The target is a DUF3269 domain-containing protein from Staphylococcus. The site considered here spans several strands and their neighbouring loops, a surface that mixes hydrophobic side chains with many acidic ones.

Target sequence: MNEEINHYYLFTSESERVFRVTELGDGEFYVENLAGQHYWNVDSKMMTPNALNKFKSNHNLYLEEELNSQATIFDL

The binder is an antibody Fv with this starting sequence: VH: QITLKESGPTLVKPTQTLTLTCTFSGFSLSDGVVLISWIRQPPGKALEWLALIISEHHSFNNPSLKSRLTVTKDTSKNQVVLTMTNMDPVDTATYYCARFLRRPRLPYWGQGTLVTVSS VL: DIQMTQSPSSLSTSVGDRVTITCRASQGISKKLAWYQQKPGKAPKLLIYEASNLASGVASRFSGSGSGTDFTFTISSLQPEDVATYFCQQSTGGTSTFGQGTKLEIK

The predicted pose of the binder on its target:
Amino acid sequence: MNEEINHYYLFTSESERVFRVTELGDGEFYVENLAGQHYWNVDSKMMTPNALNKFKSNHNLYLEEELNSQATIFDL
Amino acid sequence: QITLKESGPTLVKPTQTLTLTCTFSGFSLSDGVVLISWIRQPPGKALEWLALIISEHHSFNNPSLKSRLTVTKDTSKNQVVLTMTNMDPVDTATYYCARFLRRPRLPYWGQGTLVTVSS
Amino acid sequence: DIQMTQSPSSLSTSVGDRVTITCRASQGISKKLAWYQQKPGKAPKLLIYEASNLASGVASRFSGSGSGTDFTFTISSLQPEDVATYFCQQSTGGTSTFGQGTKLEIK
Repeated sequence: MNEEINHYYLFTSESERVFRVTELGDGEFYVENLAGQHYWNVDSKMMTPNALNKFKSNHNLYLEEELNSQATIFDL
Repeated sequence: QITLKESGPTLVKPTQTLTLTCTFSGFSLSDGVVLISWIRQPPGKALEWLALIISEHHSFNNPSLKSRLTVTKDTSKNQVVLTMTNMDPVDTATYYCARFLRRPRLPYWGQGTLVTVSS
Repeated sequence: DIQMTQSPSSLSTSVGDRVTITCRASQGISKKLAWYQQKPGKAPKLLIYEASNLASGVASRFSGSGSGTDFTFTISSLQPEDVATYFCQQSTGGTSTFGQGTKLEIK
């Protein structure tokens, strides 16, 4: 069983790595701004699952695998 | 084998700034996301949570001590540093660092270091 | 700020007895509660996390239950080596609070 802290990244549609999401457990995610000024007004903070989903949608952010799937679709 | 160790002064005068360092063996701060918590315990009293350092740029600090606490994480030096300003005799305690794991828990603690604040 | 009220503050009972210690959170914390045992001169030892999960290497006589605001820690049959102070800890929103502790002694 993996007991370690897990993290993943959020990307823009241009494949820029802009946020790190660290899972603290039980639906708590720490979202850290890596890009500085790319997404103005987005301070690093804790989010719930719902807030994180809204955050991705509101800022057009993607998991790496979502970009890979998008790229495959559009390349056709 | 994971171990943590606190180091720093054992005696501090009132109004001085305390600086404690947590060093690690058996893992590196560069081995993924490693979170460290600081806790203190006055002699014979309860544990008091101080901070959780989550990145090189952010920590969550105990609200009652927030303006006095700074916690930094230096991945290149493999250490975490606690700084507490304006020390007072009531801050006399054993100070611990501990590794925070998800499904929130602290399974690995340092041995602790007693810091006495007196003239 | 979430406060943890732990009770009793001390408890004296006999070997073989069932021991119950409670923690109450000032607001809901789901199952984000851990229990620790501390013996004099030593760092705390994790016993239970997420309210009810037994940590690795911990004796099965230790158990926990609860969710939300009310949590219970139980030793099913007290052993001499269980003499210690016990603490609960909540960890919500990146911050944490310990209960004030329960000193457990044998009569």

The target's strands contribute H7, R20, T22, E23, L24, G25, E28, Y30, E32 and M46 to the site, and its loops contribute N2, E3, E4, I5, N6, D26 and S44. Binder residues are marked heavy-chain or light-chain and numbered sequentially along each chain, without an antibody numbering scheme.

All structures and binding effects here are computed from modelled interfaces, and none is measured. Each round is compared with the parent sequence, meaning the best design up to that point.

## Round 1: light-chain G93N

Light-chain G93N, in CDR-L3, leaves predicted affinity about where it was. The starting design cannot be placed reliably on the target, so there are no earlier contacts to compare. In the variant, the backbone of light-chain N93 hydrogen-bonds to target E28, an interaction that does not require an asparagine side chain. The starting design remains the parent sequence.

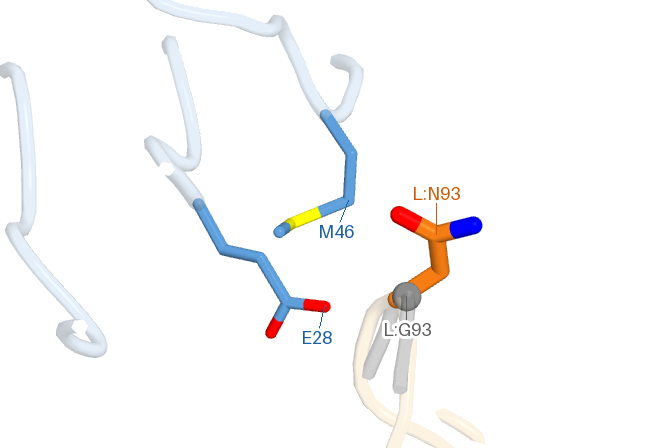
Light-chain G93N near target E28 and M46, with the old side chain in gray, the new one in orange and target residues in blue. Throughout, dashed lines are the polar contacts of just the one model drawn; only those that persist from model to model count as bonds in the text.

## Round 2: heavy-chain F60I

With heavy-chain F60I, in CDR-H2, predicted affinity rises. The parent sequence offers no dependable picture of the phenylalanine, but the isoleucine settles against target Y30 and M46. An aromatic ring and a methionine make a suitable surface for an aliphatic side chain, and isoleucine may fit it more easily than the bulkier phenylalanine. The substitution is carried forward.

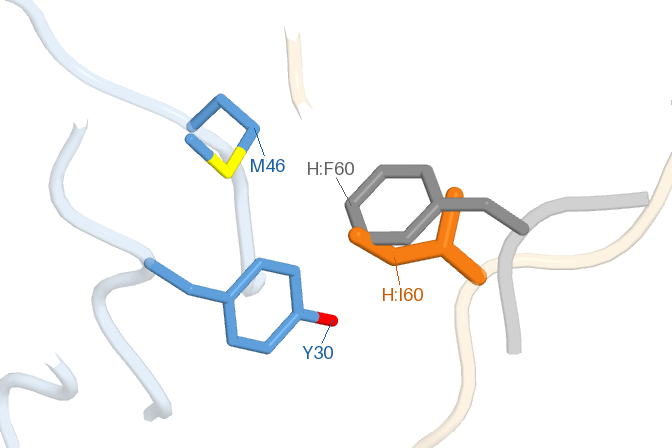
Heavy-chain F60I with target Y30 and M46.

## Round 3: light-chain G93N

Light-chain G93N is tried on the new parent sequence, and computed binding goes up. Glycine and asparagine both bond to target E28 through their backbone, but asparagine also reaches target M46. Elsewhere, heavy-chain R103 meets target M1, while hydrogen bonds disappear between heavy-chain R102 and target E3 and between light-chain K32 and target D26.

Since heavy-chain I60 also touches target M46, it may establish an arrangement that the asparagine can use. A substitution that is neutral in one background can matter in another, and this one is now kept.

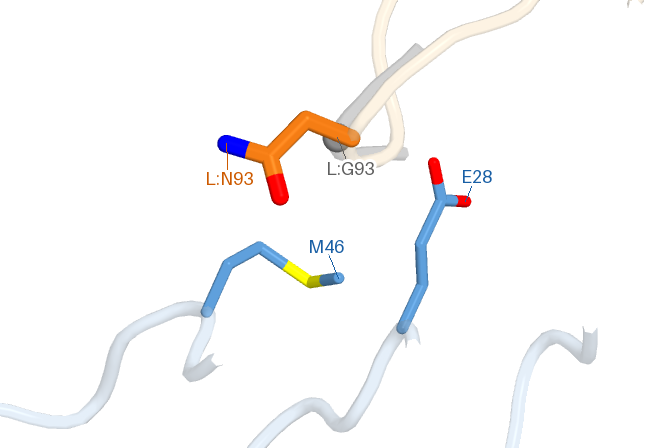
Light-chain G93N beside target E28 and M46.

## Round 4: light-chain G94W

Light-chain G94W, in CDR-L3, makes predicted affinity fall sharply. The glycine only grazes target L24, E28 and M46, and with tryptophan the complex no longer has a reliable modelled arrangement. Faint contact need not mean spare room: the large indole ring probably cannot fit so close to the target. Glycine stays.

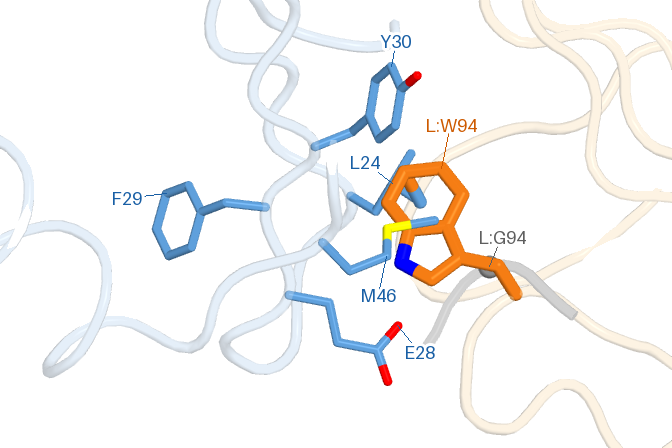
Light-chain G94W among target L24, E28, F29, Y30 and M46.

## Round 5: heavy-chain I60M

Heavy-chain I60M makes little difference to computed binding. Methionine lies against target Y30 and M46 just as isoleucine does, suggesting that this patch accepts either medium-sized hydrophobic side chain. Heavy-chain R102 regains its backbone hydrogen bond with target E3, while heavy-chain E56 approaches the similarly charged target E32, and these effects may offset each other. The parent sequence keeps isoleucine.

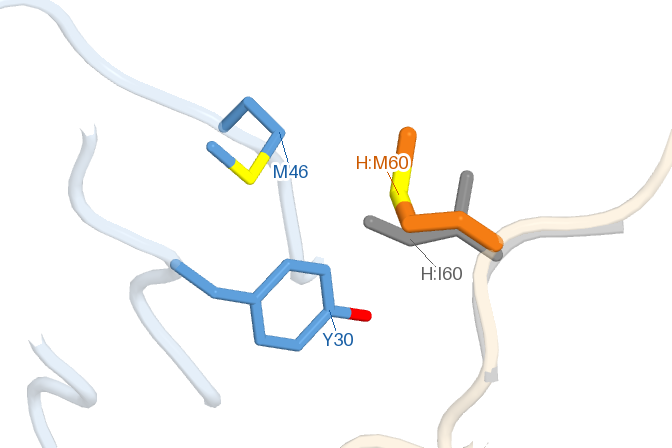
Heavy-chain I60M with target Y30 and M46.

## Round 6: heavy-chain L35P

Heavy-chain L35P, in CDR-H1, is expected to hurt. Leucine rests on the hydrophobic target residues I5 and L24, whereas proline only brushes target N6. The surroundings shift too. Heavy-chain V33 leaves target I5 and N6 for R20, heavy-chain I60 loses target M46, and heavy-chain I54 and F100 move onto target L24. Proline's shorter reach and constrained backbone could both contribute, and the substitution is dropped.

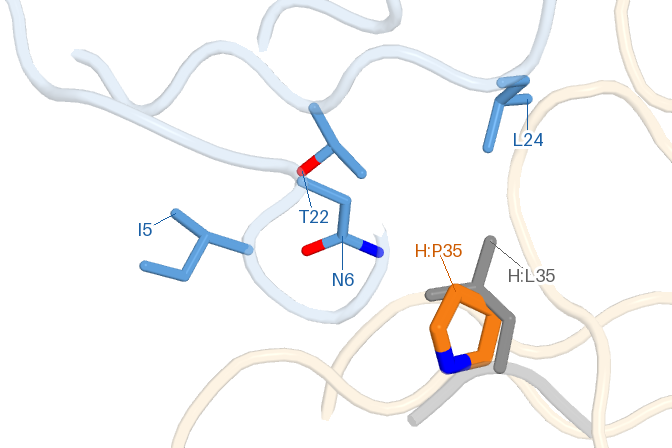
Heavy-chain L35P near target I5, N6, T22 and L24.

## Round 7: heavy-chain S55M + E56M

After heavy-chain S55M + E56M, both in CDR-H2, computed binding goes down steeply. In the parent sequence, the serine hydrogen-bonds to target E32 and the glutamate forms a salt bridge with target R20. Methionine can reproduce neither interaction, and the variant has no trustworthy placement on the target. This part of the site appears to need polar partners, although the loss cannot be assigned to either substitution alone. Neither is kept.

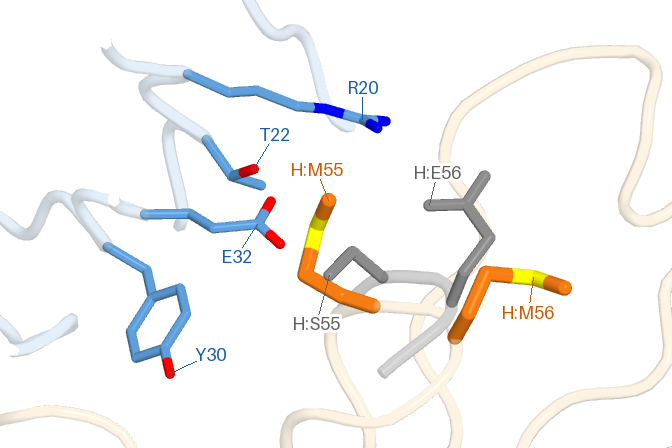
Heavy-chain S55M + E56M with target R20, T22, Y30 and E32.

## Round 8: heavy-chain L35V

Heavy-chain L35V brings a large fall in predicted affinity. Valine, one carbon shorter than leucine, still meets target I5 but no longer reaches L24. New contacts from heavy-chain R105 to target E3 and from light-chain K32 to the backbone of target D26 do not make up the difference.

Both replacements for this leucine lose target L24, which suggests that reach matters here. The contacts do not settle why valine fares worse than proline, though other residues move onto target L24 in the proline variant. Leucine is retained.

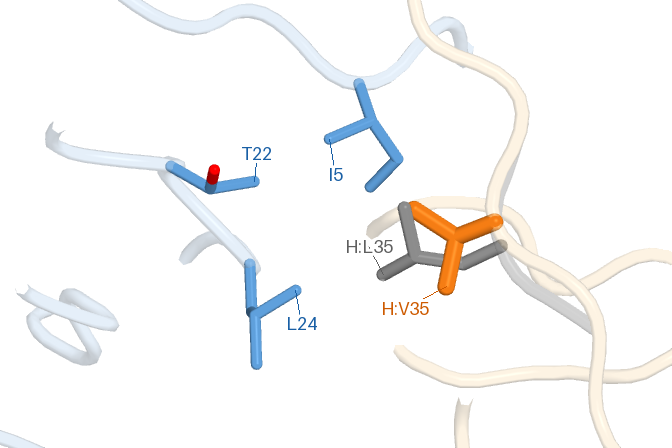
Heavy-chain L35V beside target I5, T22 and L24.

## Round 9: heavy-chain V33P + R103Y

With heavy-chain V33P + R103Y, predicted affinity holds roughly steady. In CDR-H1, proline covers target I5, N6 and H7 as valine does. In CDR-H3, the arginine's contact with target M1 gives way to a tyrosine that lies along target G25 and D26 and bonds backbone to backbone with L24.

Heavy-chain L35 also gains target T22, heavy-chain F100 gains target L24, and heavy-chain R99 forms a salt bridge with target E4. The contacts do not explain why these additions bring no net benefit. The parent sequence is unchanged.

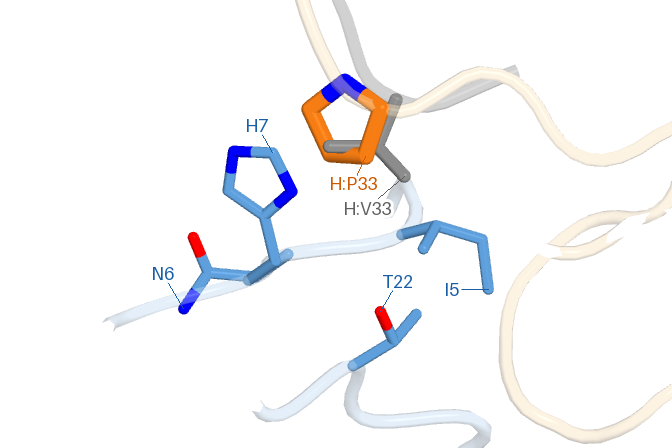
Heavy-chain V33P with target I5, N6, H7 and T22.

## Round 10: heavy-chain H58S + R103G

Heavy-chain H58S + R103G is expected to help. The CDR-H2 histidine sits against target Y30 and E32 and hydrogen-bonds to E32 and S44. Serine stays against Y30 and E32 but hydrogen-bonds to Y30 instead. In CDR-H3, glycine gives up the arginine's contact with target M1 and just skims D26.

Meanwhile, heavy-chain L35, F100 and L101 gain contact with target T22, L24 and E3, respectively. Smaller residues may let the loops settle more closely, but neither substitution is tested alone. Both enter the parent sequence.

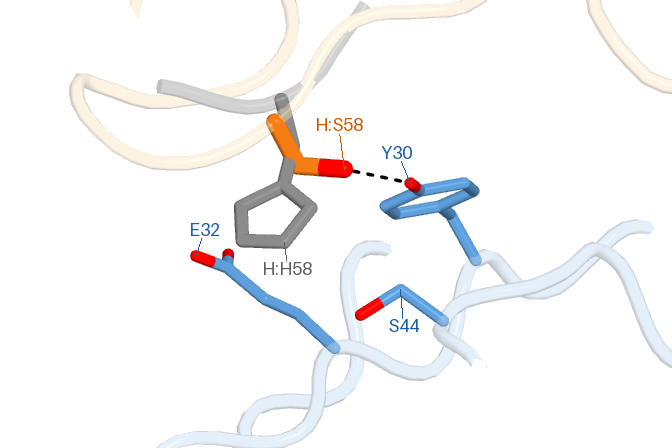
Heavy-chain H58S near target Y30, E32 and S44.

## Round 11: heavy-chain V33L

When heavy-chain V33L is introduced, computed binding goes down. Valine covers target I5, N6 and H7, while leucine keeps H7 and trades the others for T22. Nearby, heavy-chain L35 loses target T22 and L24. The longer side chain seems to displace its neighbour from a useful position, so valine stays.

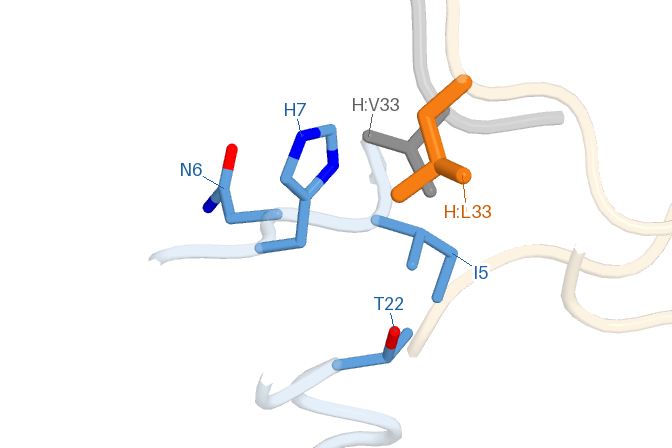
Heavy-chain V33L among target I5, N6, H7 and T22.

## Round 12: heavy-chain R102H + light-chain N93E

For heavy-chain R102H + light-chain N93E, predicted affinity falls. The CDR-H3 arginine lies along target E3 and E4, hydrogen-bonds to the backbone of N2, and pairs backbone to backbone with E3. Histidine touches only E3 and bonds to its backbone. The light-chain glutamate preserves the backbone bond to target E28 but loses M46.

Both substitutions also shift the binder's charge in the negative direction, which plausibly suits this acidic site poorly. Their separate effects are unknown, and both are discarded.

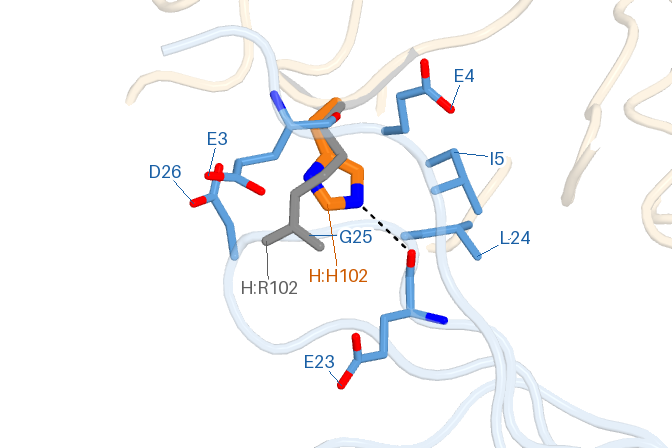
Heavy-chain R102H with target E3, E4, I5 and the stretch from E23 to D26.

## Round 13: heavy-chain R105K + light-chain G94V

Heavy-chain R105K + light-chain G94V is expected to hurt badly. In CDR-H3, lysine preserves the arginine's salt bridge with target E3 and also rests against that residue. Valine presses on target L24 and M46, which glycine hardly reaches, while heavy-chain L35 and F100 both lose target L24.

Valine may be crowding the heavy chain off this patch. That would agree with the tryptophan result at the same position, though the lysine could share responsibility. The pair is not carried forward.

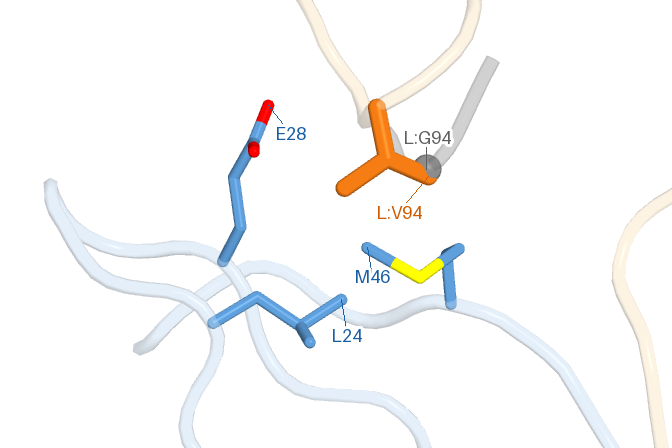
Light-chain G94V beside target L24, E28 and M46.

## Round 14: heavy-chain R105I

Heavy-chain R105I sends computed binding down. The salt bridge with target E3 is replaced by a glancing contact from an uncharged side chain. Light-chain K32 also loses its hydrogen bond to the backbone of target D26 and its close fit against E28. Light-chain E50 moves away from the like charge of target D26, but any relief is evidently too small. A positive charge opposite target E3 appears useful, and arginine remains.

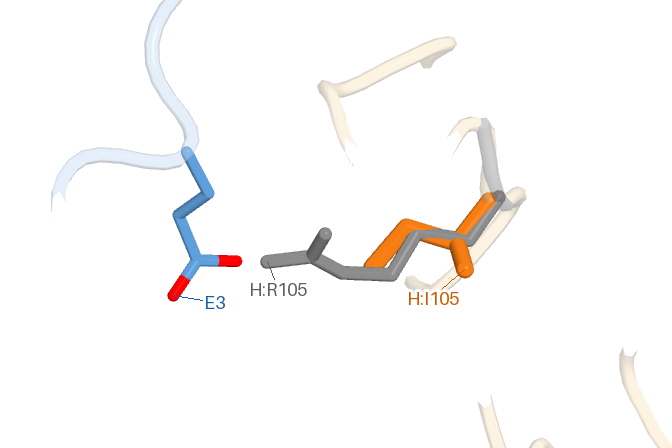
Heavy-chain R105I with target E3.

## Round 15: heavy-chain S59N

Heavy-chain S59N, in CDR-H2, leaves predicted affinity essentially unchanged. Serine and asparagine each make only marginal contact with target Y30, so exchanging these small polar residues probably alters little at the interface. The parent sequence keeps serine.

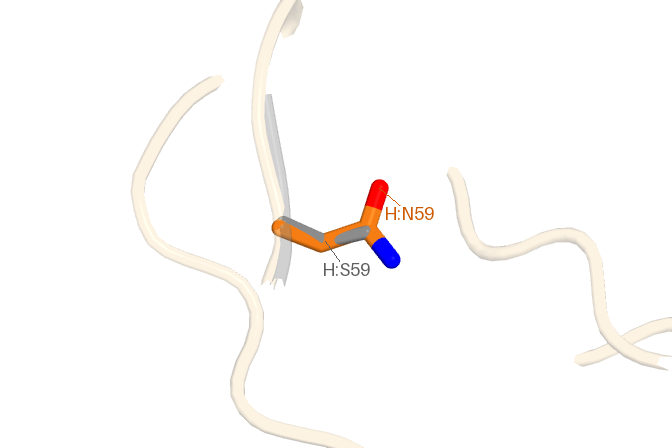
Heavy-chain S59N, with no target residue close enough to be drawn.

## The resulting design

The best design overall comes from round 10 and carries heavy-chain H58S + F60I + R103G with light-chain G93N. Its predicted affinity is far above that of the starting design, and its interface is modelled with moderate confidence.

Final sequence: VH: QITLKESGPTLVKPTQTLTLTCTFSGFSLSDGVVLISWIRQPPGKALEWLALIISEHSSINNPSLKSRLTVTKDTSKNQVVLTMTNMDPVDTATYYCARFLRGPRLPYWGQGTLVTVSS VL: DIQMTQSPSSLSTSVGDRVTITCRASQGISKKLAWYQQKPGKAPKLLIYEASNLASGVASRFSGSGSGTDFTFTISSLQPEDVATYFCQQSTNGTSTFGQGTKLEIK

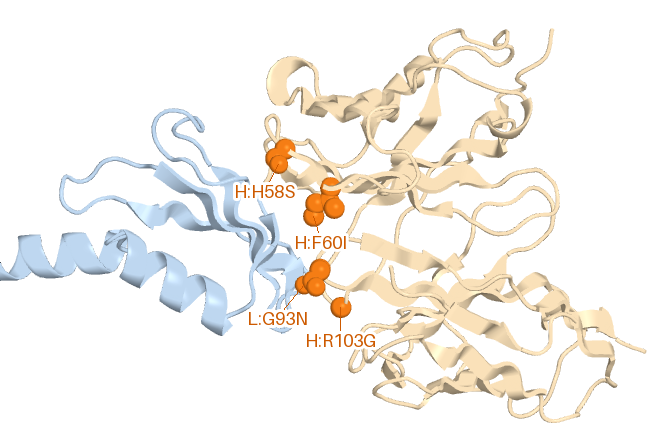
The whole final complex, with the target in pale blue, the binder in pale orange and side chains that differ from the start as orange spheres.

## What this target wants from a binder

The predictions favor hydrophobic side chains of well-matched size across the middle of the site. Heavy-chain L35 and F100 cover target I5 and L24, heavy-chain V33 fits against target I5, N6 and H7, and heavy-chain I54 meets target T22 and Y30. Isoleucine or methionine at heavy-chain position 60 suits target Y30 and M46, with light-chain N93 also reaching M46.

Around this core, they favor positive and polar partners for the target's acidic residues. Heavy-chain R99, R102 and R105 engage the target loop from N2 to E4, light-chain K32 meets target D26 and E28, and heavy-chain S55 and S58 hydrogen-bond to target E32 and Y30, respectively. Small residues at heavy-chain positions 58 and 103 are favored as a pair, and glycine is preferred at light-chain position 94.

The changes expected to hurt are shortening heavy-chain L35, lengthening heavy-chain V33 and removing the charge of heavy-chain R105, along with adding bulk at light-chain G94. Paired substitutions also caution against making heavy-chain S55 and E56 hydrophobic or making the binding surface more negative. Above all, the predictions favor keeping heavy-chain L35 against target L24, since computed binding goes down in every variant seen to lose that contact.